# A minibinder against a DUF3291 domain-containing protein

A tyrosine on a helix of the target, a DUF3291 domain-containing protein, lay amid the site addressed by a 92-residue minibinder, with hydrophobic and charged side chains for neighbors.

Target sequence: MARYELAQSNLARMRGPIDSNVMAGFVAKLEPLNALADQSPGFVWRYQTDAGDATEVRVFNDELILFNMSVWDSLSALEDYVYRSQHVEALQQRASWFERWPKASLVLWWVEAGHQPSVEEAKERFESLWARGPSAGAFSFSRRYPPPDAVAAEAQESR

Starting binder: EKFSAKIDLKTKAKDAKELAEEVAKEFLPGATDVEIEYFDDDELPPFAVLKYKKGGKSFILNAVMAKDDDDDDDDDDKERPATLYIEEEDDQ

This is the structural model for those sequences.
Amino acid sequence: MARYELAQSNLARMRGPIDSNVMAGFVAKLEPLNALADQSPGFVWRYQTDAGDATEVRVFNDELILFNMSVWDSLSALEDYVYRSQHVEALQQRASWFERWPKASLVLWWVEAGHQPSVEEAKERFESLWARGPSAGAFSFSRRYPPPDAVAAEAQESR
Amino acid sequence: EKFSAKIDLKTKAKDAKELAEEVAKEFLPGATDVEIEYFDDDELPPFAVLKYKKGGKSFILNAVMAKDDDDDDDDDDKERPATLYIEEEDDQ
């Protein structure tokens, strides 16, 4: 039983309004990919409005920035979802929907089990990552940090 | 029910292209119609997508390398973890 769960949030800047022709392919994948996540092993929770997704959320002063956030029982569970073929199909097409991002567009952090992070919390974690790089409170896949309660357990396993 | 598998391995591959070449040699003898696409994503571990046919069925294999740029000791011969995600595709 985990005392901590992994929060993940990402930002993506659309090449046009969500209801535009250029975004139609992405919009068609939203519900199926959210459903895939909901049924994935280790899935805990995802942020959604009454519409069932997060596309109405405005984190910054840019109407073209989409926000997404989810919580998983482990980093491995999140990775298993990310590399499902259905999700990878969307990754293969992302350049047709989204512009290159000048800052890190994905942040990871640990939350106590059962905590559902707010949009403001995710914004703070992005700002921390942008200002100071990876840390235990805001990190990336390329520089990972263990959950707070695993430090002692990892020291024992490394023996 | 469609086939799926997750395989953990160690590799000396330095990037997604080398990993995909190793995977094709080790796991895809006898496969046909092999197509490979490489991704070095800024946010995600590097990966390659291999699509192929075997035994009259179509498959997608996502080959993912572990990425940890804080472990900078310049040992390019060091083995790194990698994971293969294999799924049978629909025939549509």

All structures and outcomes were computed rather than measured, each effect coming from a comparison of predicted interfaces.

In the starting model that tyrosine, target Y83, met binder F47, V64 and Y85. Binder L44 reached from a loop to target V82, L91 and F141, while binder K6, D41 and E87 formed salt bridges with target D80, R94 and R84, respectively. Each step applied several substitutions to the baseline, the best design up to that point.

## Step 1: E43H, I60Y, D68E, E87D

For E43H, I60Y, D68E and E87D, the prediction was greatly reduced binding. In the baseline, binder E43 had hydrogen-bonded to the backbone of target S105, and binder E87 had held target R84 and S85. The variant could not be placed reliably, so the cause remained open.

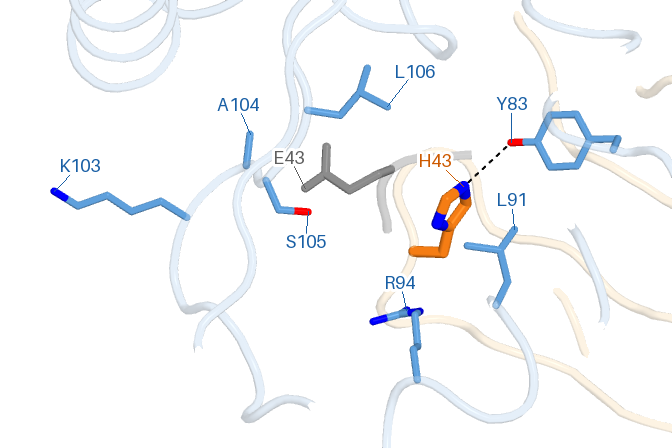
Binder E43H near target A104, S105 and L106, with the old side chain gray, the new one orange and target residues blue. Only one of the repeated predictions is pictured each time, with dashes for its possible hydrogen bonds; some don't hold up in repeat predictions, and the text doesn't count them.

## Step 2: F47Y, I60L, D70Q, E87A

With F47Y, I60L, D70Q and E87A present, the binder's hold was predicted to loosen sharply. On the binder's third strand, Y47 kept target Y83 but lost L91. On the fifth, A87 surrendered the salt bridge to target R84 and the hydrogen bonds to S85. Removing that carboxylate plausibly outweighed the new contact between binder L60 and target E89.

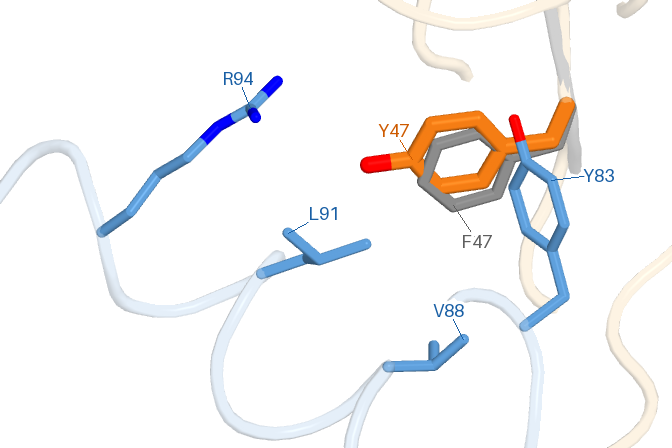
Binder F47Y beside target Y83, V88 and L91.

## Step 3: E37D, E43V, L44V, P45Y

Under E37D, E43V, L44V and P45Y, the modelled interface became much weaker. The pose shifted: binder V43 made no steady contact, V44 retained only target F141, and binder D37 lost the hydrogen bond to target Q92. Binder Y45 lay against target Y83, apparently poor compensation for the reach lost by the shorter side chains.

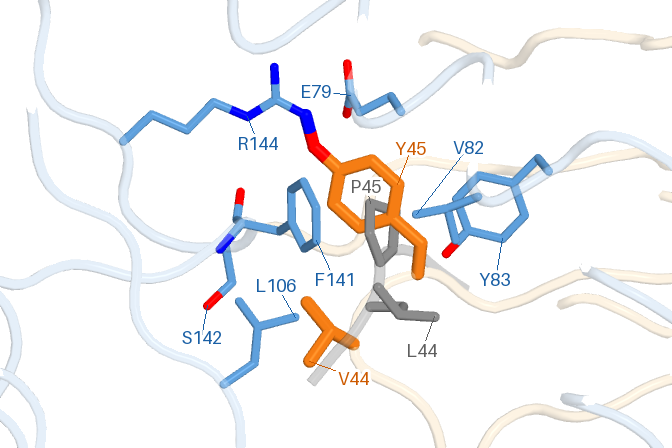
Binder P45Y and L44V near target V82, Y83 and F141.

## Step 4: L44V, V49F, Y85F, E87S

With L44V, V49F, Y85F and E87S introduced, predicted affinity fell steeply. The substitutions removed the binder Y85 hydroxyl, partner to target D80, and the charge facing target R84, while shrinking binder L44. Any of these might have mattered, but no dependable pose emerged to distinguish them.

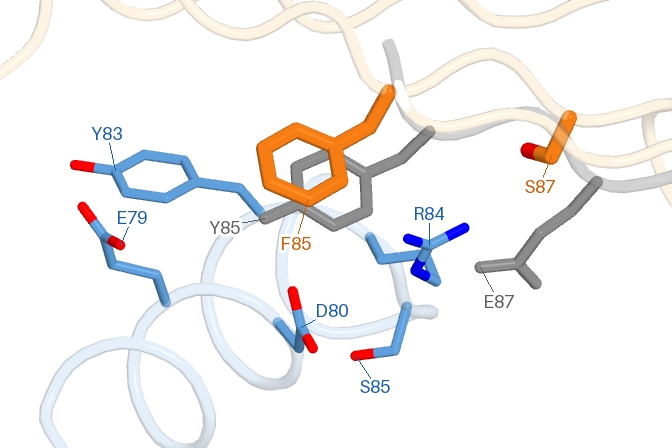
Binder Y85F and E87S beside target D80, Y83, R84 and S85.

## Step 5: D42Q, E43D, V64P, D69E

The D42Q, E43D, V64P and D69E variant was predicted to engage the target more strongly than the baseline did. Where binder D42 had lacked a steady partner, Q42 rested on target W101 and hydrogen-bonded to the backbone of W101 and K103. An amide can donate hydrogen bonds, which a carboxylate cannot.

Binder D43 gained a salt bridge to target R94 and bonded to S105. Binder P64 stayed on target Y83, and binder E69 kept the backbone bond to target S142 while adding packing against S142 and R143. The backbone bond from binder P45 to target Y83 was lost. The new loop contacts probably contributed, although none was isolated. This variant became the baseline.

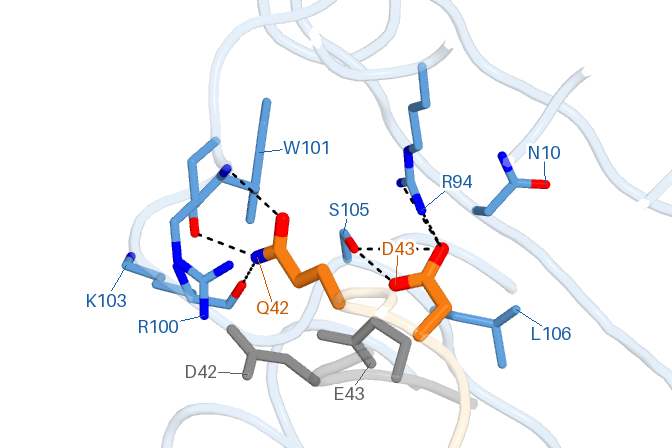
Binder E43D and D42Q among target R94, W101, K103 and S105.

## Step 6: Q42N, D43A, L44K, E87Q

Q42N, D43A, L44K and E87Q drew a prediction of much poorer binding. They neutralized the partners of target R94 and R84 and put a charge where binder L44 had met target V82, Y83 and F141. Burying lysine is generally costly, but without a credible pose that explanation remained conjecture.

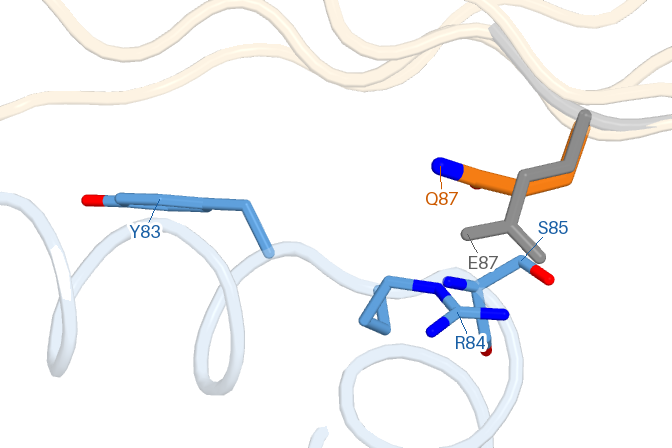
Binder E87Q, laid onto the baseline pose, beside target Y83, R84 and S85.

## Step 7: F39A, D43Y, I60T, E87H

Given F39A, D43Y, I60T and E87H, the binder's hold was expected to loosen. Binder A39 and T60 lost steady contact with the target. Binder Y43 spread over target N10, L91, R94 and L106, and binder H87 still touched target R84 and S85, but the salt bridges to both arginines disappeared. Added packing seemed an inadequate replacement for charge pairing.

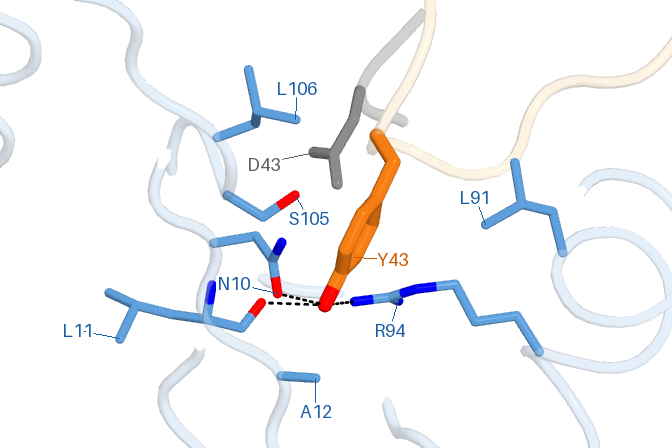
Binder D43Y among target N10, L91, R94 and L106.

## Step 8: K6P, D43E, L44N, E69K

Under K6P, D43E, L44N and E69K, the computed interface became far weaker. No trustworthy pose was available to explain it. Proline removed the binder's salt bridge to target D80 and may have disturbed the first strand, while binder N44 offered a polar group to a hydrophobic patch.

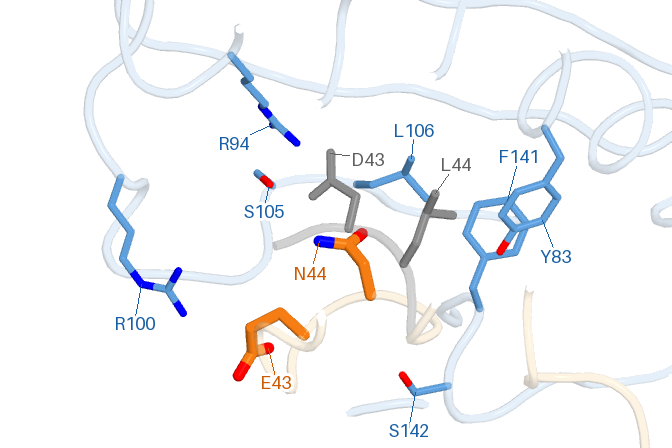
Binder D43E and L44N, laid onto the baseline pose, near target Y83, R94 and F141.

## Step 9: K6Q, V49Q, D68G, E87D

Once K6Q, V49Q, D68G and E87D were introduced, predicted affinity fell. Binder Q6 touched target D80 without a salt bridge, and the hydrogen bond to target Q92 passed from binder E37 to Q49. Binder D87 preserved the polar bonds of glutamate but no longer packed against target R84. Lost charge pairing and shorter reach were both plausible costs.

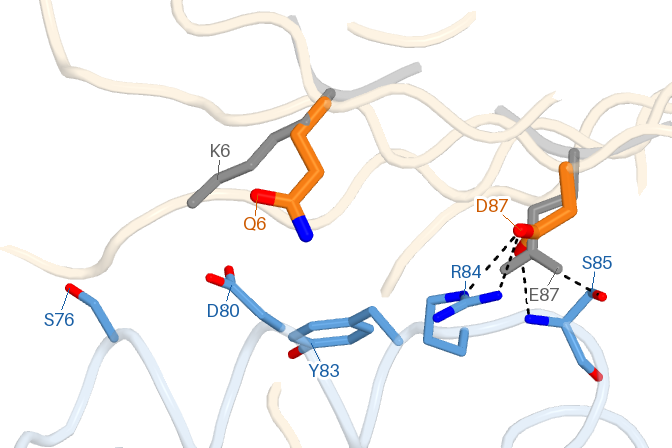
Binder E87D and K6Q beside target D80, R84 and S85.

## Step 10: E37L, L44I, F47V, I60A

The E37L, L44I, F47V and I60A variant engaged the target far less strongly than the baseline in the prediction. Binder I44 kept only target F141, binder V47 lost target V88, and binder L37 could not hydrogen-bond to target Q92. Since isoleucine is an isomer of leucine, its reduced contact suggested that shape mattered alongside hydrophobicity.

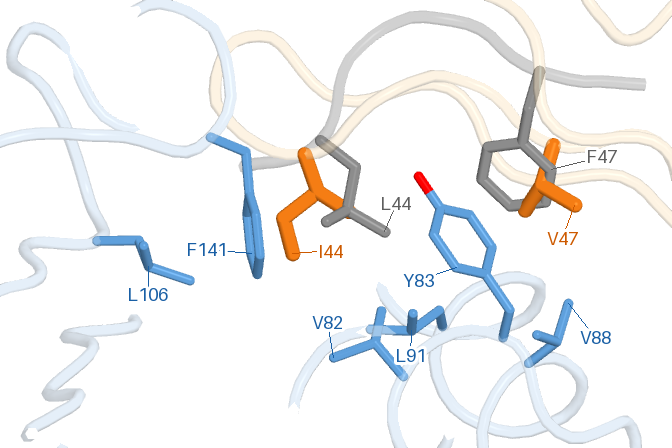
Binder L44I and F47V near target V82, Y83, V88 and F141.

## Step 11: P64Y, D70Q, Y85N, E87H

For P64Y, D70Q, Y85N and E87H, the predicted result was reduced binding. Binder Y64 added target E79, but binder N85 exchanged packing and a bond to target D80 for a bond to the target Y83 backbone. Salt bridges from binder D70 to target R143 and from binder E87 to target R84 vanished, perhaps outweighing the gains.

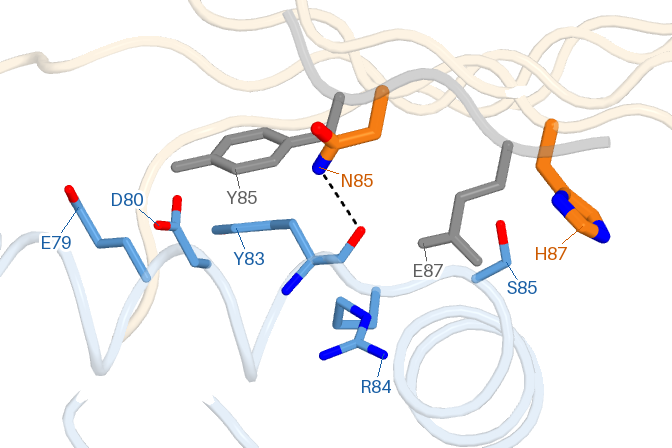
Binder E87H and Y85N beside target D80, Y83, R84 and S85.

## Step 12: D43E, L44F, F47K, D70Q

With D43E, L44F, F47K and D70Q in place, the modelled hold loosened greatly. Binder E43 still paired with target R94, and binder F44 reached target L91 and L106 but left Y83. Binder K47 lost target V88, and binder Q70 released target R143. Replacing an aromatic ring with lysine beside hydrophobic residues may have been part of the cost.

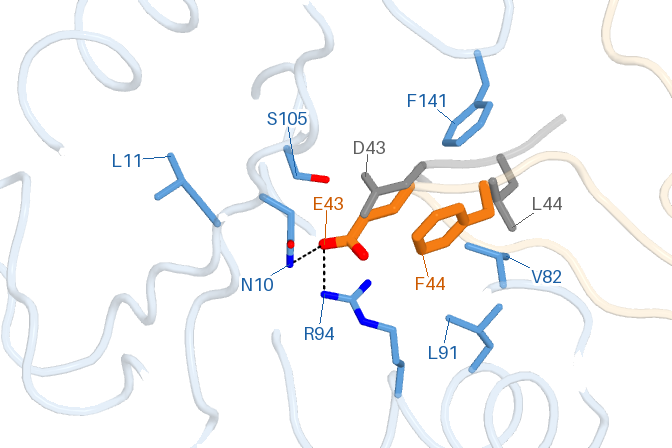
Binder D43E and L44F among target V82, L91, R94 and F141.

## Step 13: D43Y, L44M, P45L, V49T

Under D43Y, L44M, P45L and V49T, the predicted interface weakened. Binder Y43 hydrogen-bonded to target N10 but forfeited the salt bridge to R94, and binder M44 traded target Y83 for L91. Binder T49 took over the bond to target Q92 from binder E37. As in step 7, tyrosine's broader contact apparently failed to offset the losses.

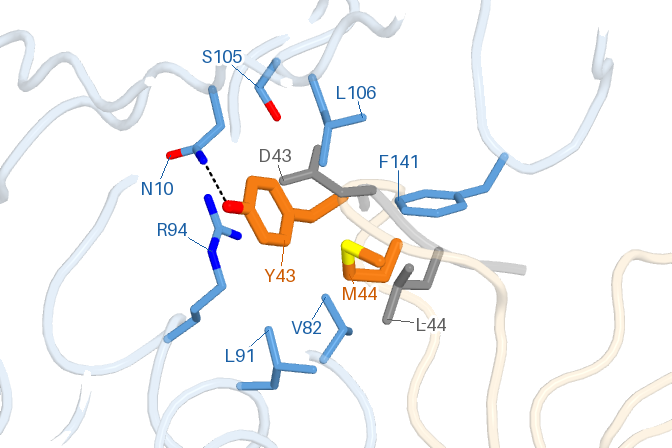
Binder D43Y and L44M near target N10, V82, R94 and F141.

## Step 14: D43Y, I60Y, Y85K, E87T

With D43Y, I60Y, Y85K and E87T introduced, computed affinity dropped sharply. The binder lost acids that had paired with target R94 and R84, together with a ring that had rested on target D80 and Y83. Its placement was too uncertain to apportion the effect.

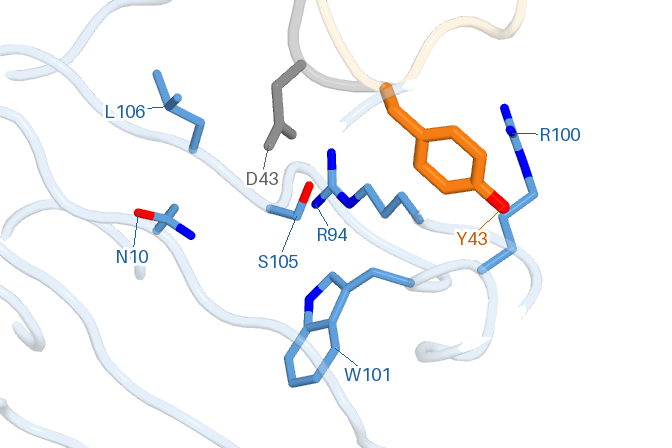
Binder D43Y, laid onto the baseline pose, near target R94, S105 and L106.

## Step 15: E1G, K25R, F39V, D76P

The E1G, K25R, F39V and D76P variant was modelled as engaging the target more strongly than the baseline. On the binder's second strand, V39 kept target Q92 and gave up L91, while nearby binder D41 gained packing against target R94. Binder positions 1, 25 and 76 had no steady target contact before or after, so the contacts explained little of the gain. All four substitutions entered the baseline.

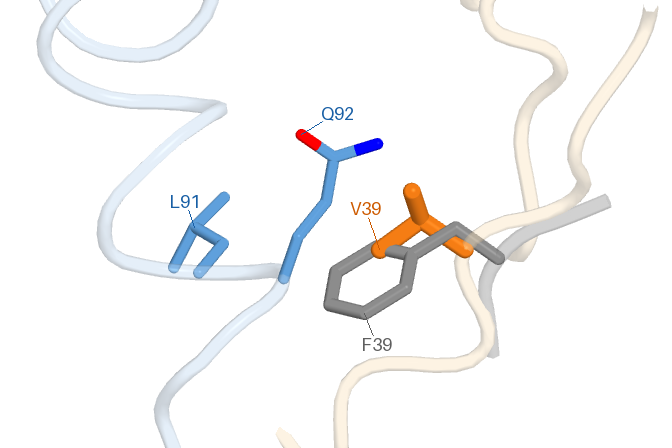
Binder F39V beside target L91 and Q92.

## Step 16: L44F, F47Y, V49R, E69Q

For L44F, F47Y, V49R and E69Q, the prediction was a large loss of binding. Binder F44 again left target Y83, and binder Y47 again lost target L91. Binder R49 gained a salt bridge to target E89, and binder Q69 bonded to target R143 and R144 instead of S142, while binder D70 lost its salt bridge. The new polar links seemingly could not repay these disruptions.

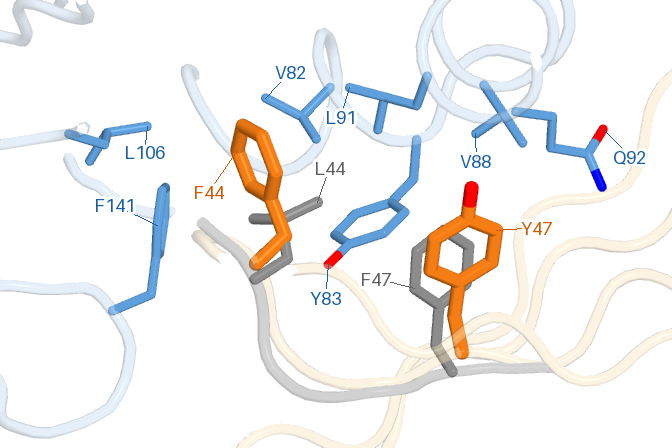
Binder L44F and F47Y among target V82, Y83, L91 and F141.

## Step 17: E37T, Q42D, D43P, P64F

Given E37T, Q42D, D43P and P64F, the binder's hold was predicted to slacken greatly. Binder D42 bonded through its backbone to target R94 but abandoned W101 and K103, binder P43 retained only target L106, and binder T37 merely grazed target Q92. Dismantling the loop's polar network probably cost more than binder F64 gained at target E79.

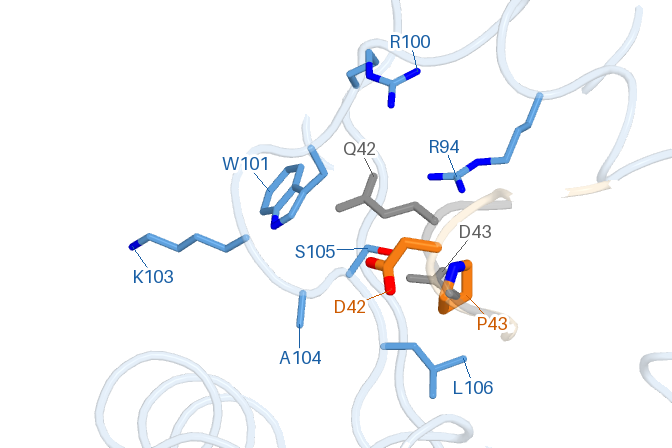
Binder Q42D and D43P near target R94, W101, K103 and L106.

## Step 18: E37D, Q42L, D68A, E87D

Under E37D, Q42L, D68A and E87D, the modelled interface became weaker. Binder D37 and D87 kept their polar bonds. Binder L42, lacking an amide, settled on target L91 and R94 instead of W101 and K103, and binder D43 lost its salt bridge to target R94. The rearranged loop contacts offered a likely, though unproven, explanation.

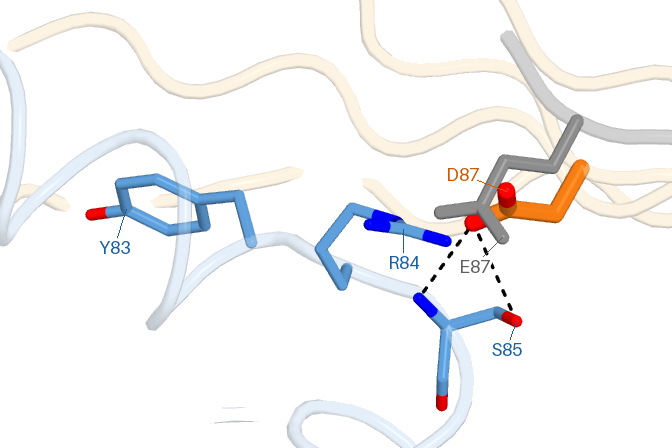
Binder E87D beside target Y83, R84 and S85.

## The resulting design

The best design carried D42Q, E43D, V64P and D69E from step 5, with E1G, K25R, F39V and D76P from step 15. It was predicted to bind far better than the start, through a confidently modelled interface.

Final binder: GKFSAKIDLKTKAKDAKELAEEVAREFLPGATDVEIEYVDDQDLPPFAVLKYKKGGKSFILNAPMAKDEDDDDDDPDKERPATLYIEEEDDQ

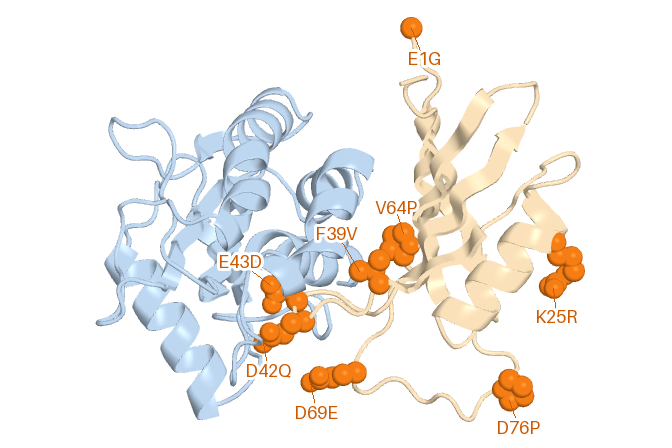
The final complex, with the target pale blue, the binder pale orange and side chains that differ from the start as orange spheres.

## What the target asked of a binder

The predictions favored a fitted hydrophobic center around target Y83: leucine at binder position 44, also reaching target V82 and F141; phenylalanine at 47, covering target V88 and L91; a compact residue such as proline at 64; and tyrosine at 85, bonded to target D80. Binder N62 secured the target Y83 backbone.

Around this center they favored complementary charges, with binder K6 facing target D80, binder D41 and D43 facing target R94, binder D70 facing target R143, and binder E87 holding target R84 and S85. Glutamine at binder position 42 suited the target backbone at W101 and K103, while binder E37 and E69 bonded to target Q92 and S142.

The predictions disfavored variants that replaced binder L44, F47 or Y85, removed the acid at 43, or shortened or neutralized E87, even when new contacts appeared. Because substitutions always came in groups, these preferences remained inferences about each position.